# Designing a minibinder for a GST C-terminal domain-containing protein from Hymenolepididae

Target sequence: MNSKDLQLLKMGEEQAYLIPKSDYELALQLQYLEWKDKFLSQQGDKKSQRILLNQLSEDMISKTFLSGCNLRVIDLVIAEIIQEHVQNLSFDEKESLHGLLRWYSTVQKHQPCLVAIPFQRTKIY

Starting binder: SESMEEQRERNEEEMRRELRKLREMIIQYGEDAIKLLKKKEEEGASEEEIEEIRRLAVKNLREMLRNVKRHPKYFSEEDQRIIERLIREIQ

Predicted complex (target, then binder):
Amino acid sequence: MNSKDLQLLKMGEEQAYLIPKSDYELALQLQYLEWKDKFLSQQGDKKSQRILLNQLSEDMISKTFLSGCNLRVIDLVIAEIIQEHVQNLSFDEKESLHGLLRWYSTVQKHQPCLVAIPFQRTKIY
Amino acid sequence: SESMEEQRERNEEEMRRELRKLREMIIQYGEDAIKLLKKKEEEGASEEEIEEIRRLAVKNLREMLRNVKRHPKYFSEEDQRIIERLIREIQ
Repeated sequence: MNSKDLQLLKMGEEQAYLIPKSDYELALQLQYLEWKDKFLSQQGDKKSQRILLNQLSEDMISKTFLSGCNLRVIDLVIAEIIQEHVQNLSFDEKESLHGLLRWYSTVQKHQPCLVAIPFQRTKIY
Repeated sequence: SESMEEQRERNEEEMRRELRKLREMIIQYGEDAIKLLKKKEEEGASEEEIEEIRRLAVKNLREMLRNVKRHPKYFSEEDQRIIERLIREIQ
């Protein structure tokens, strides 16, 4: 069995895990949709949006994905909403948002159409 | 301004839309698995390889079916029947 066959079969496993597995998990994911609504409502208020990104980053220090140990549809939704902000972070902002960026990078590896975090080759910029 | 109930309903509808996209991916996965099996049969792949691909595809579709059944508010009985049909076609 070649690597393309294995990738197709692995995609099926990942797709199966995107579905919430309990009412508790679904409720948690709906809480992140409330976070999304707050974030989008602060468009044009960079300070308020940054506070929300900091809160999300702190949430993600202790978890691999938003719902816990497994990638779920909510990870894809939230990553898509914030990808433009992630692209525009300064070096210092990247240092302060390490939980968020670690999570985003993990999700981006599963969905490469998301914007990658820009590589910082030098800190003299 | 929007009430708490209206916000909850909007968020539930948004989740429903996202899960519907996932339904389409599940169907595509099943169809792609059927195509892979047909291709391997045409290439003369061993019985062991064909059975391993079949086993893994059915395992994944059964897990998807189990998950779909957990959320009748978001997935219909037709969604279940579609996945069951894909499993039967692979077996």

The site is mostly helical, running from target M1, L8 and L9 past the I19–S22 loop to L26, L33 and D37, with V73 and V77 alongside. The 91-residue binder meets it with two helices and a loop. All structures and outcomes here come from computation, and none is measured. Substitutions always refer to the binder, and each variant is compared with the baseline, the best design so far.

## 1. N11V/Y29F

Problem: Binder N11 touches target L33, and binder Y29 lies against target L8 and G12. Does making both less polar help?

Solution: The variant matches the baseline in silico and is set aside. The valine adds target L30 and E34, and the phenylalanine adds L9, without evident benefit.

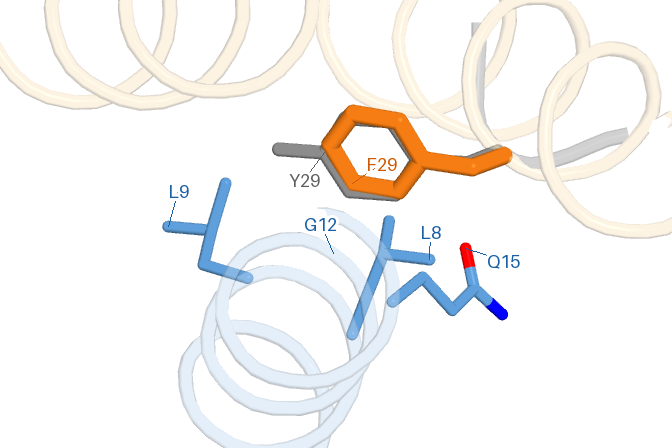
Y29F (old side chain gray, new orange) beside target L8, L9, G12 and Q15 (blue). Dashes in these pictures mark polar contacts in a single prediction; the text follows the consensus of the predictions, so the two can differ.

## 2. N11I

Problem: What if isoleucine alone replaces the asparagine beside target L33?

Solution: Predicted binding hardly moves. Isoleucine also reaches target L30 and E34, so extra hydrophobic contact here seems to count for little.

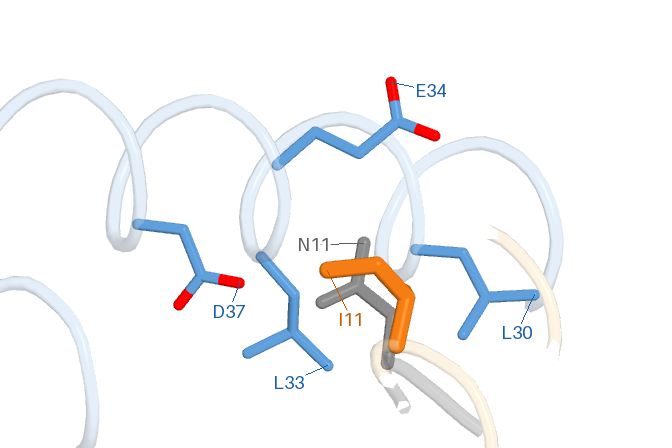
N11I with target L30, L33, E34 and D37.

## 3. E14A/E18R

Problem: Binder E14 touches target L33 and pairs with K36, though close to the like-charged D37. Binder E18 rests on target V77. What happens without these acids?

Solution: The variant underperforms in silico. The model cannot place it reliably, so the lost salt bridge is only a possible cause.

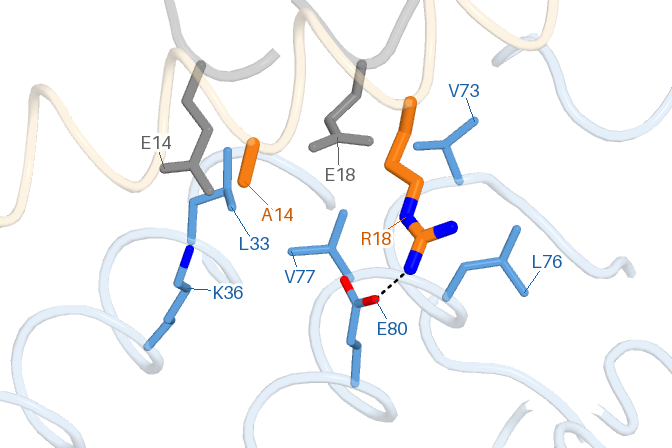
E14A/E18R with target L33, K36, V73 and V77.

## 4. H71W

Problem: Binder H71, in the loop, touches target P20 and hydrogen-bonds to its backbone. How does a larger ring fare?

Solution: Tryptophan outperforms histidine in silico and joins the baseline. It keeps the hydrogen bond and extends over target S22, D23 and L26, probably burying more surface.

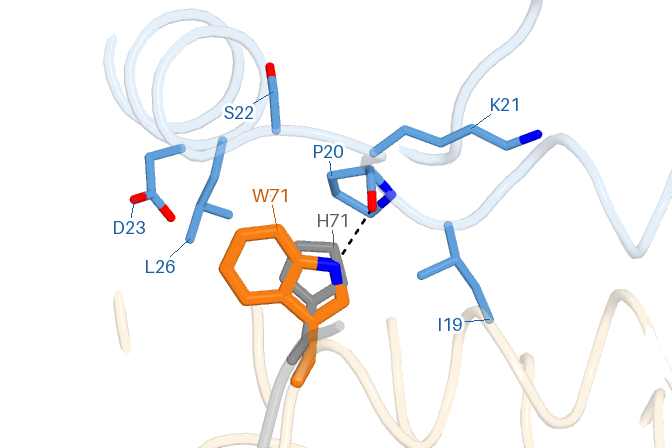
H71W with target P20, S22, D23 and L26.

## 5. N67G

Problem: Binder N67, in the second helix, touches target I19 and hydrogen-bonds to the backbone of A16. What does removing its side chain do?

Solution: The variant outperforms the baseline in silico and replaces it. Glycine only grazes target I19, while binder R70 shifts from target K21 to a salt bridge with D23. The freed space may allow this better charge pairing.

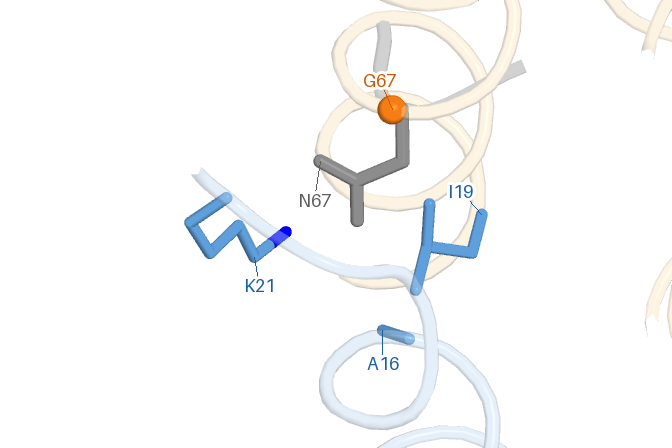
N67G with target A16, I19 and K21.

## 6. E12S/A57V

Problem: Binder E12 leans on target L30, and binder A57 brushes target L9. What comes of shrinking one and enlarging the other?

Solution: In silico, the pair underperforms. Both new residues make only marginal contact, and binder L22 loses target I19. Thinner packing may be responsible, but neither substitution is tested alone.

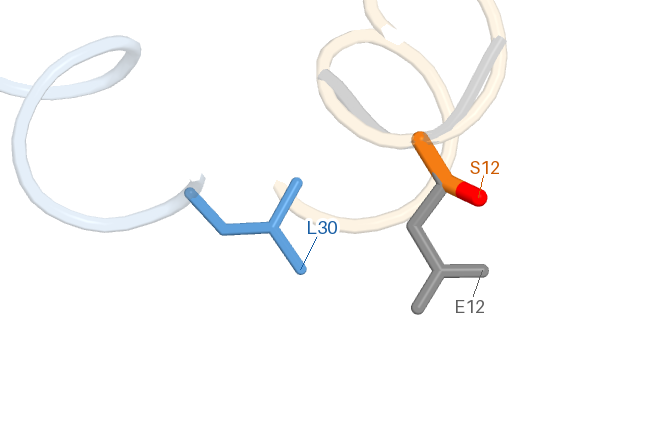
E12S with target L30.

## 7. N11R/A33V

Problem: Binder N11 touches target L33, and binder A33 skims target L8. Do a positive charge and a branched side chain help?

Solution: The result is a computed tie. Arginine forms a salt bridge with target D37, but binder E12 loses target L30, perhaps offsetting it. Valine remains at the fringe of target L8.

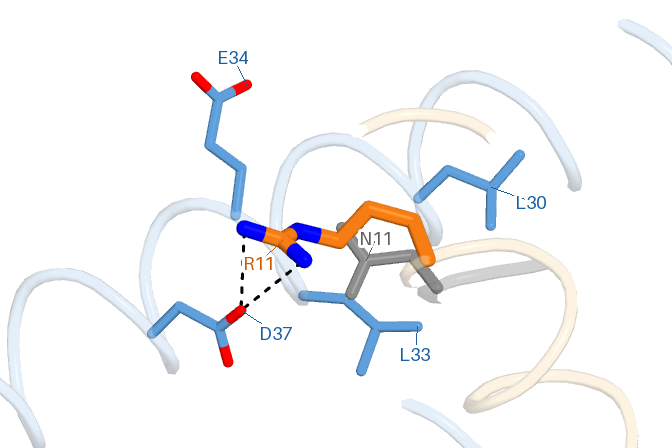
N11R with target L33, E34 and D37.

## 8. W71Y

Problem: Binder W71 covers target P20, S22, D23 and L26. How does tyrosine compare?

Solution: It underperforms tryptophan in silico. Tyrosine hydrogen-bonds to the backbone at target P20 and S22, but no longer covers D23, and binder R70 loses its salt bridge. Broad coverage seems to matter more than an added hydrogen bond.

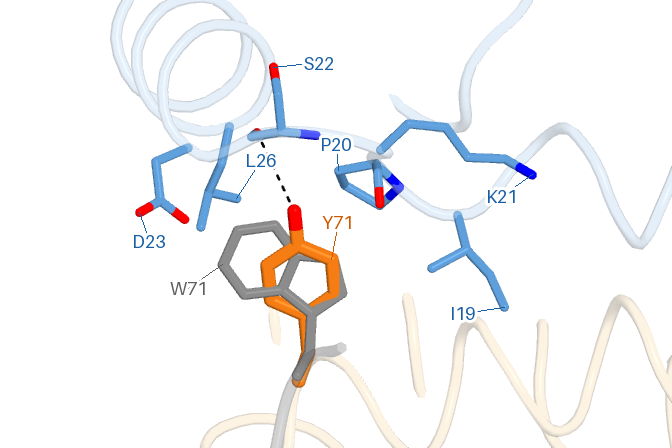
W71Y with target I19, P20, S22 and L26.

## 9. M25L

Problem: Binder M25 rests against target Q15. Does a shorter, branched side chain change anything?

Solution: The variant holds level in silico and is not kept. Leucine scarcely reaches target Q15, suggesting that this contact contributes little here.

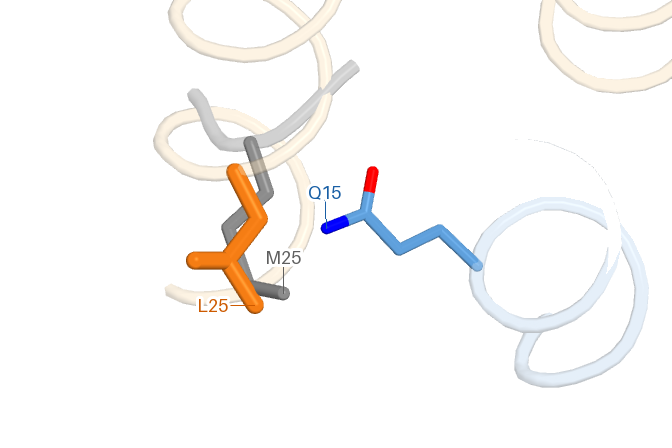
M25L with target Q15.

## 10. E14P/L56M

Problem: Binder E14 contacts target L33 and K36, while binder L56 touches target L9. What do proline and methionine do?

Solution: The variant underperforms severely in silico. Methionine keeps target L9, but proline makes no stable contact, and binder R10, N11 and E12 lose their partners. Proline lacks the backbone hydrogen a helix needs, so it probably distorts this stretch.

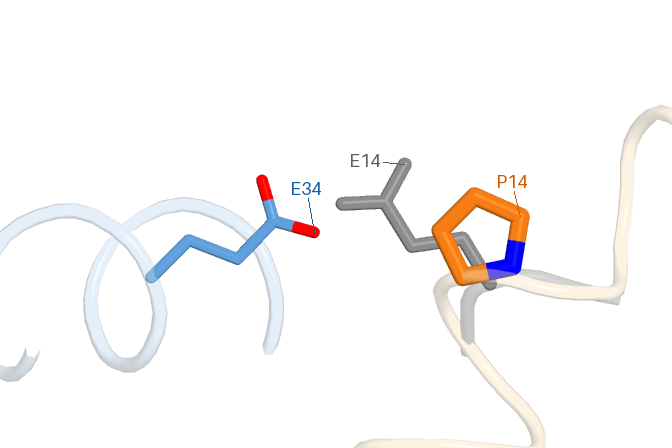
E14P near target E34, with the old binder laid onto the new pose.

## 11. L36F/I53T

Problem: Binder L36 touches target D5 and L8, and binder I53 touches target M1. How do an aromatic and a small polar residue serve?

Solution: Together they underperform in silico. Phenylalanine keeps leucine's partners, threonine only brushes target M1 and L9, and binder D32 loses target L8. Looser hydrophobic packing is plausible, though either substitution could be responsible.

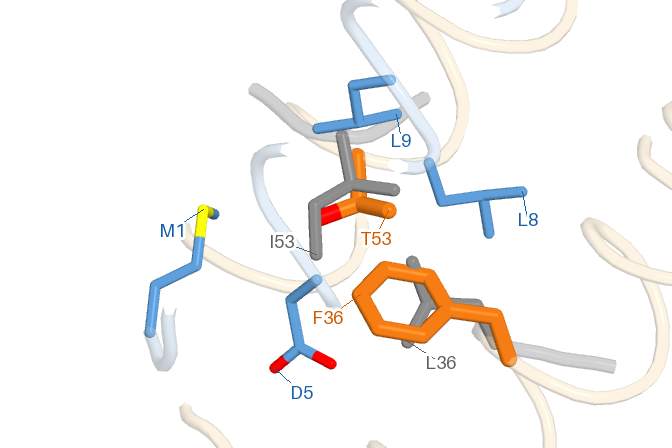
L36F/I53T with target M1, D5, L8 and L9.

## 12. W71M

Problem: What if flexible methionine replaces binder W71 over target P20, S22, D23 and L26?

Solution: It underperforms by a wide margin in silico. No trustworthy arrangement emerges, so contacts cannot explain why, but hydrophobicity alone appears insufficient.

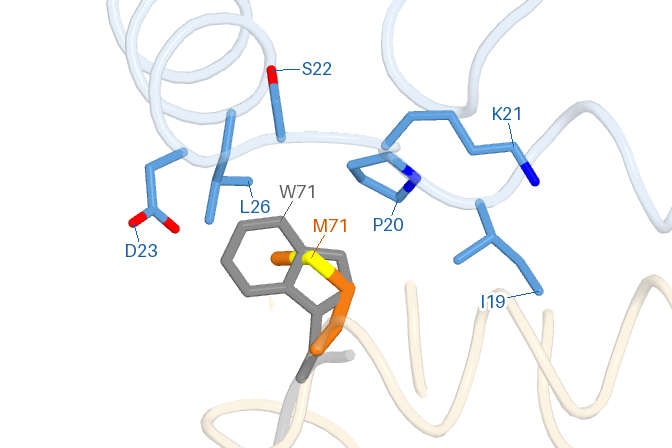
W71M with target P20, S22, D23 and L26.

## 13. W71T

Problem: And if small, polar threonine faces that same target patch around P20?

Solution: Threonine underperforms the baseline in silico. It touches target P20, S22 and L26, but loses D23 and the backbone hydrogen bond, and binder R70's salt bridge goes too. It is probably too small to span the patch.

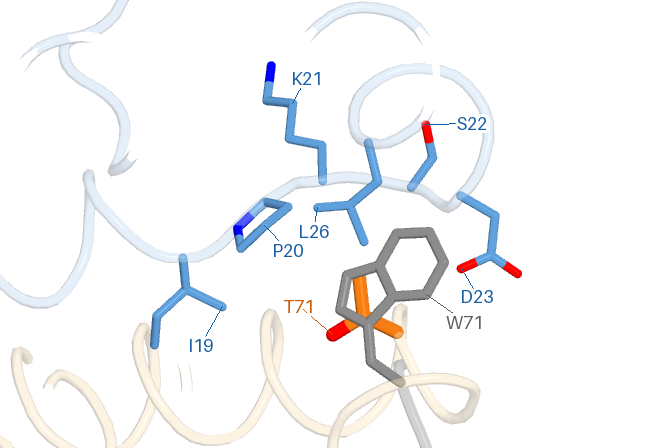
W71T with target P20, S22, D23 and L26.

## 14. Q7E/M64F

Problem: Binder Q7 lightly touches target E34 and D37, and binder M64 lies against target G12, Q15 and A16. What do an acid and a ring bring?

Solution: The variant outperforms in silico, and both substitutions carry forward. Phenylalanine contacts target A16 and I19, while binder I26 gains target Q15 and A16. Glutamate touches target E34 despite their like charges. Repacking may explain the gain, but neither substitution can be credited alone.

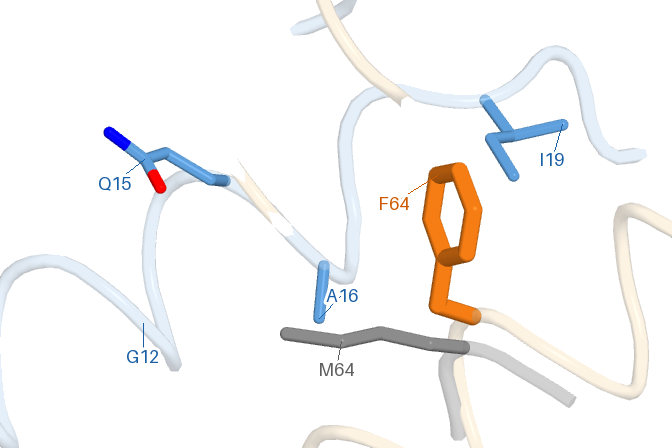
M64F with target G12, Q15, A16 and I19.

## 15. M25L/A33V

Problem: Binder M25 touches target Q15, and binder A33 skims target L8. What happens when these earlier substitutions meet on the current baseline?

Solution: The combination outperforms in silico and becomes the baseline. Leucine holds target Q15, and valine grazes L8 and L9. These modest contacts do not explain the gain; since both substitutions appeared in neutral variants, context may matter.

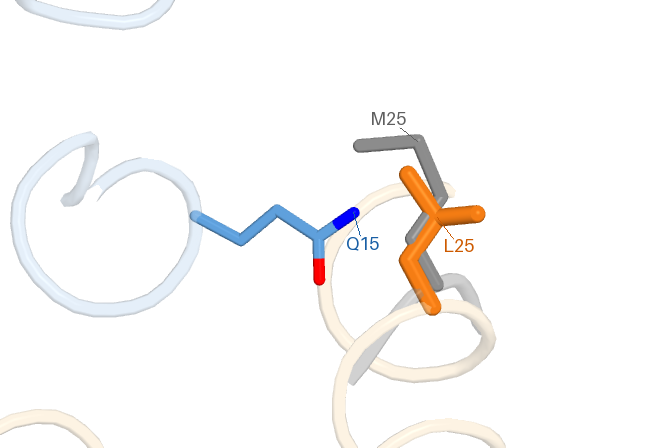
M25L with target Q15.

## 16. N11R/D32M

Problem: Binder N11 touches target L33, and binder D32 sits against target L8. Do longer side chains help?

Solution: The computed outcome is essentially unchanged. Arginine touches target L30 and E34, this time without a salt bridge, and methionine simply retains L8.

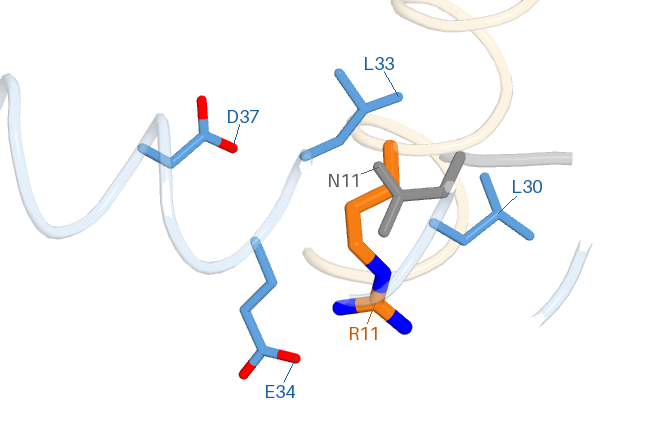
N11R with target L30, L33, E34 and D37.

## 17. L56I/F64A

Problem: Binder L56 touches target L9, and binder F64 touches target A16. What follows from reshaping one and truncating the other?

Solution: The variant ties in silico and is not adopted. Both contacts survive, although binder L25 and I26 lose theirs around target Q15. The ring therefore seems dispensable, at least alongside L56I.

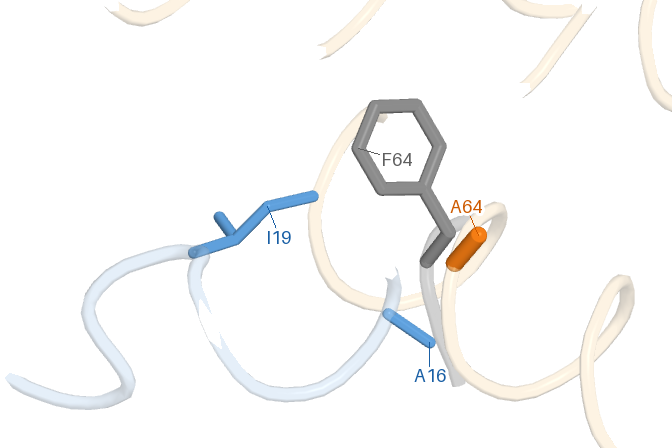
F64A with target A16 and I19.

## 18. D32M

Problem: Binder D32 places a charge against hydrophobic target L8. How does methionine fare on its own?

Solution: It draws even with the baseline in silico. Methionine adds target M11 while binder L25 loses target Q15, possibly an even trade.

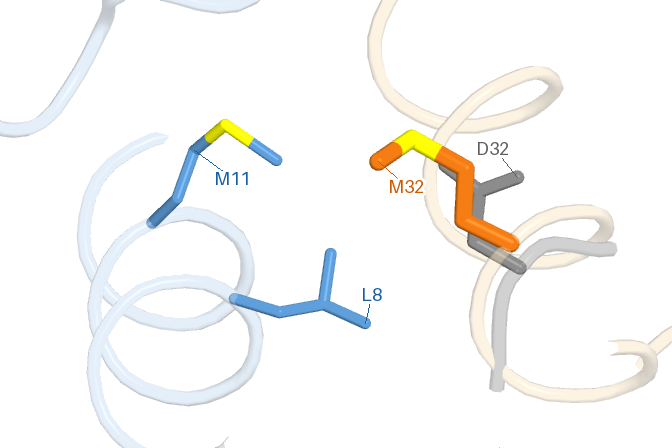
D32M with target L8 and M11.

## What this target wants

The best design is variant 15, carrying Q7E/M25L/A33V/M64F/N67G/H71W. It far outperforms the start in silico, with a confidently predicted interface.

Final binder: SESMEEERERNEEEMRRELRKLRELIIQYGEDVIKLLKKKEEEGASEEEIEEIRRLAVKNLREFLRGVKRWPKYFSEEDQRIIERLIREIQ

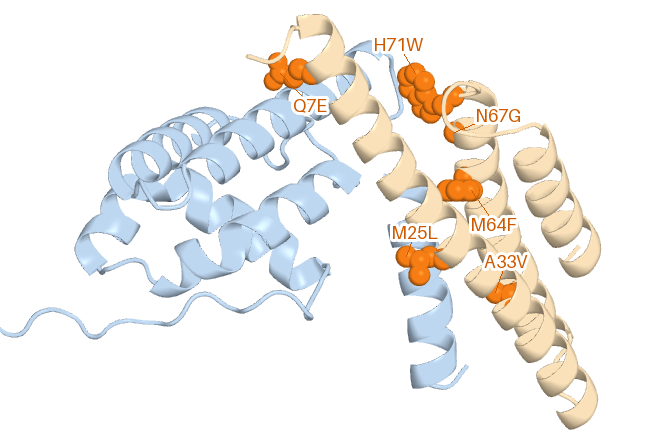
The final complex, with the target pale blue, the binder pale orange and side chains that differ from the start as orange spheres.

Above all, the predictions favor tryptophan at binder position 71, spanning target I19, P20, S22, D23 and L26 and hydrogen-bonding to the backbone. They also favor glycine at binder 67, with R70 paired to target D23.

The modelled interface also rests on binder M15, L22 and I26 against the middle of the site, and binder Y29, L36, I53 and L56 around target M1–L9, where largely hydrophobic side chains fit. Binder R10, E14, K40 and E63 complement target D37, K36, D5 and K21, respectively. Leucine at binder 25 and valine at 33 are favored as a pair, while positions 11, 32 and 64 appear tolerant.

The predictions argue against proline in the first helix and smaller residues at binder 71. Less firmly, since these substitutions come only in pairs, they discourage removing the acids at binder 14 and 18 or placing small polar residues at 12 and 53.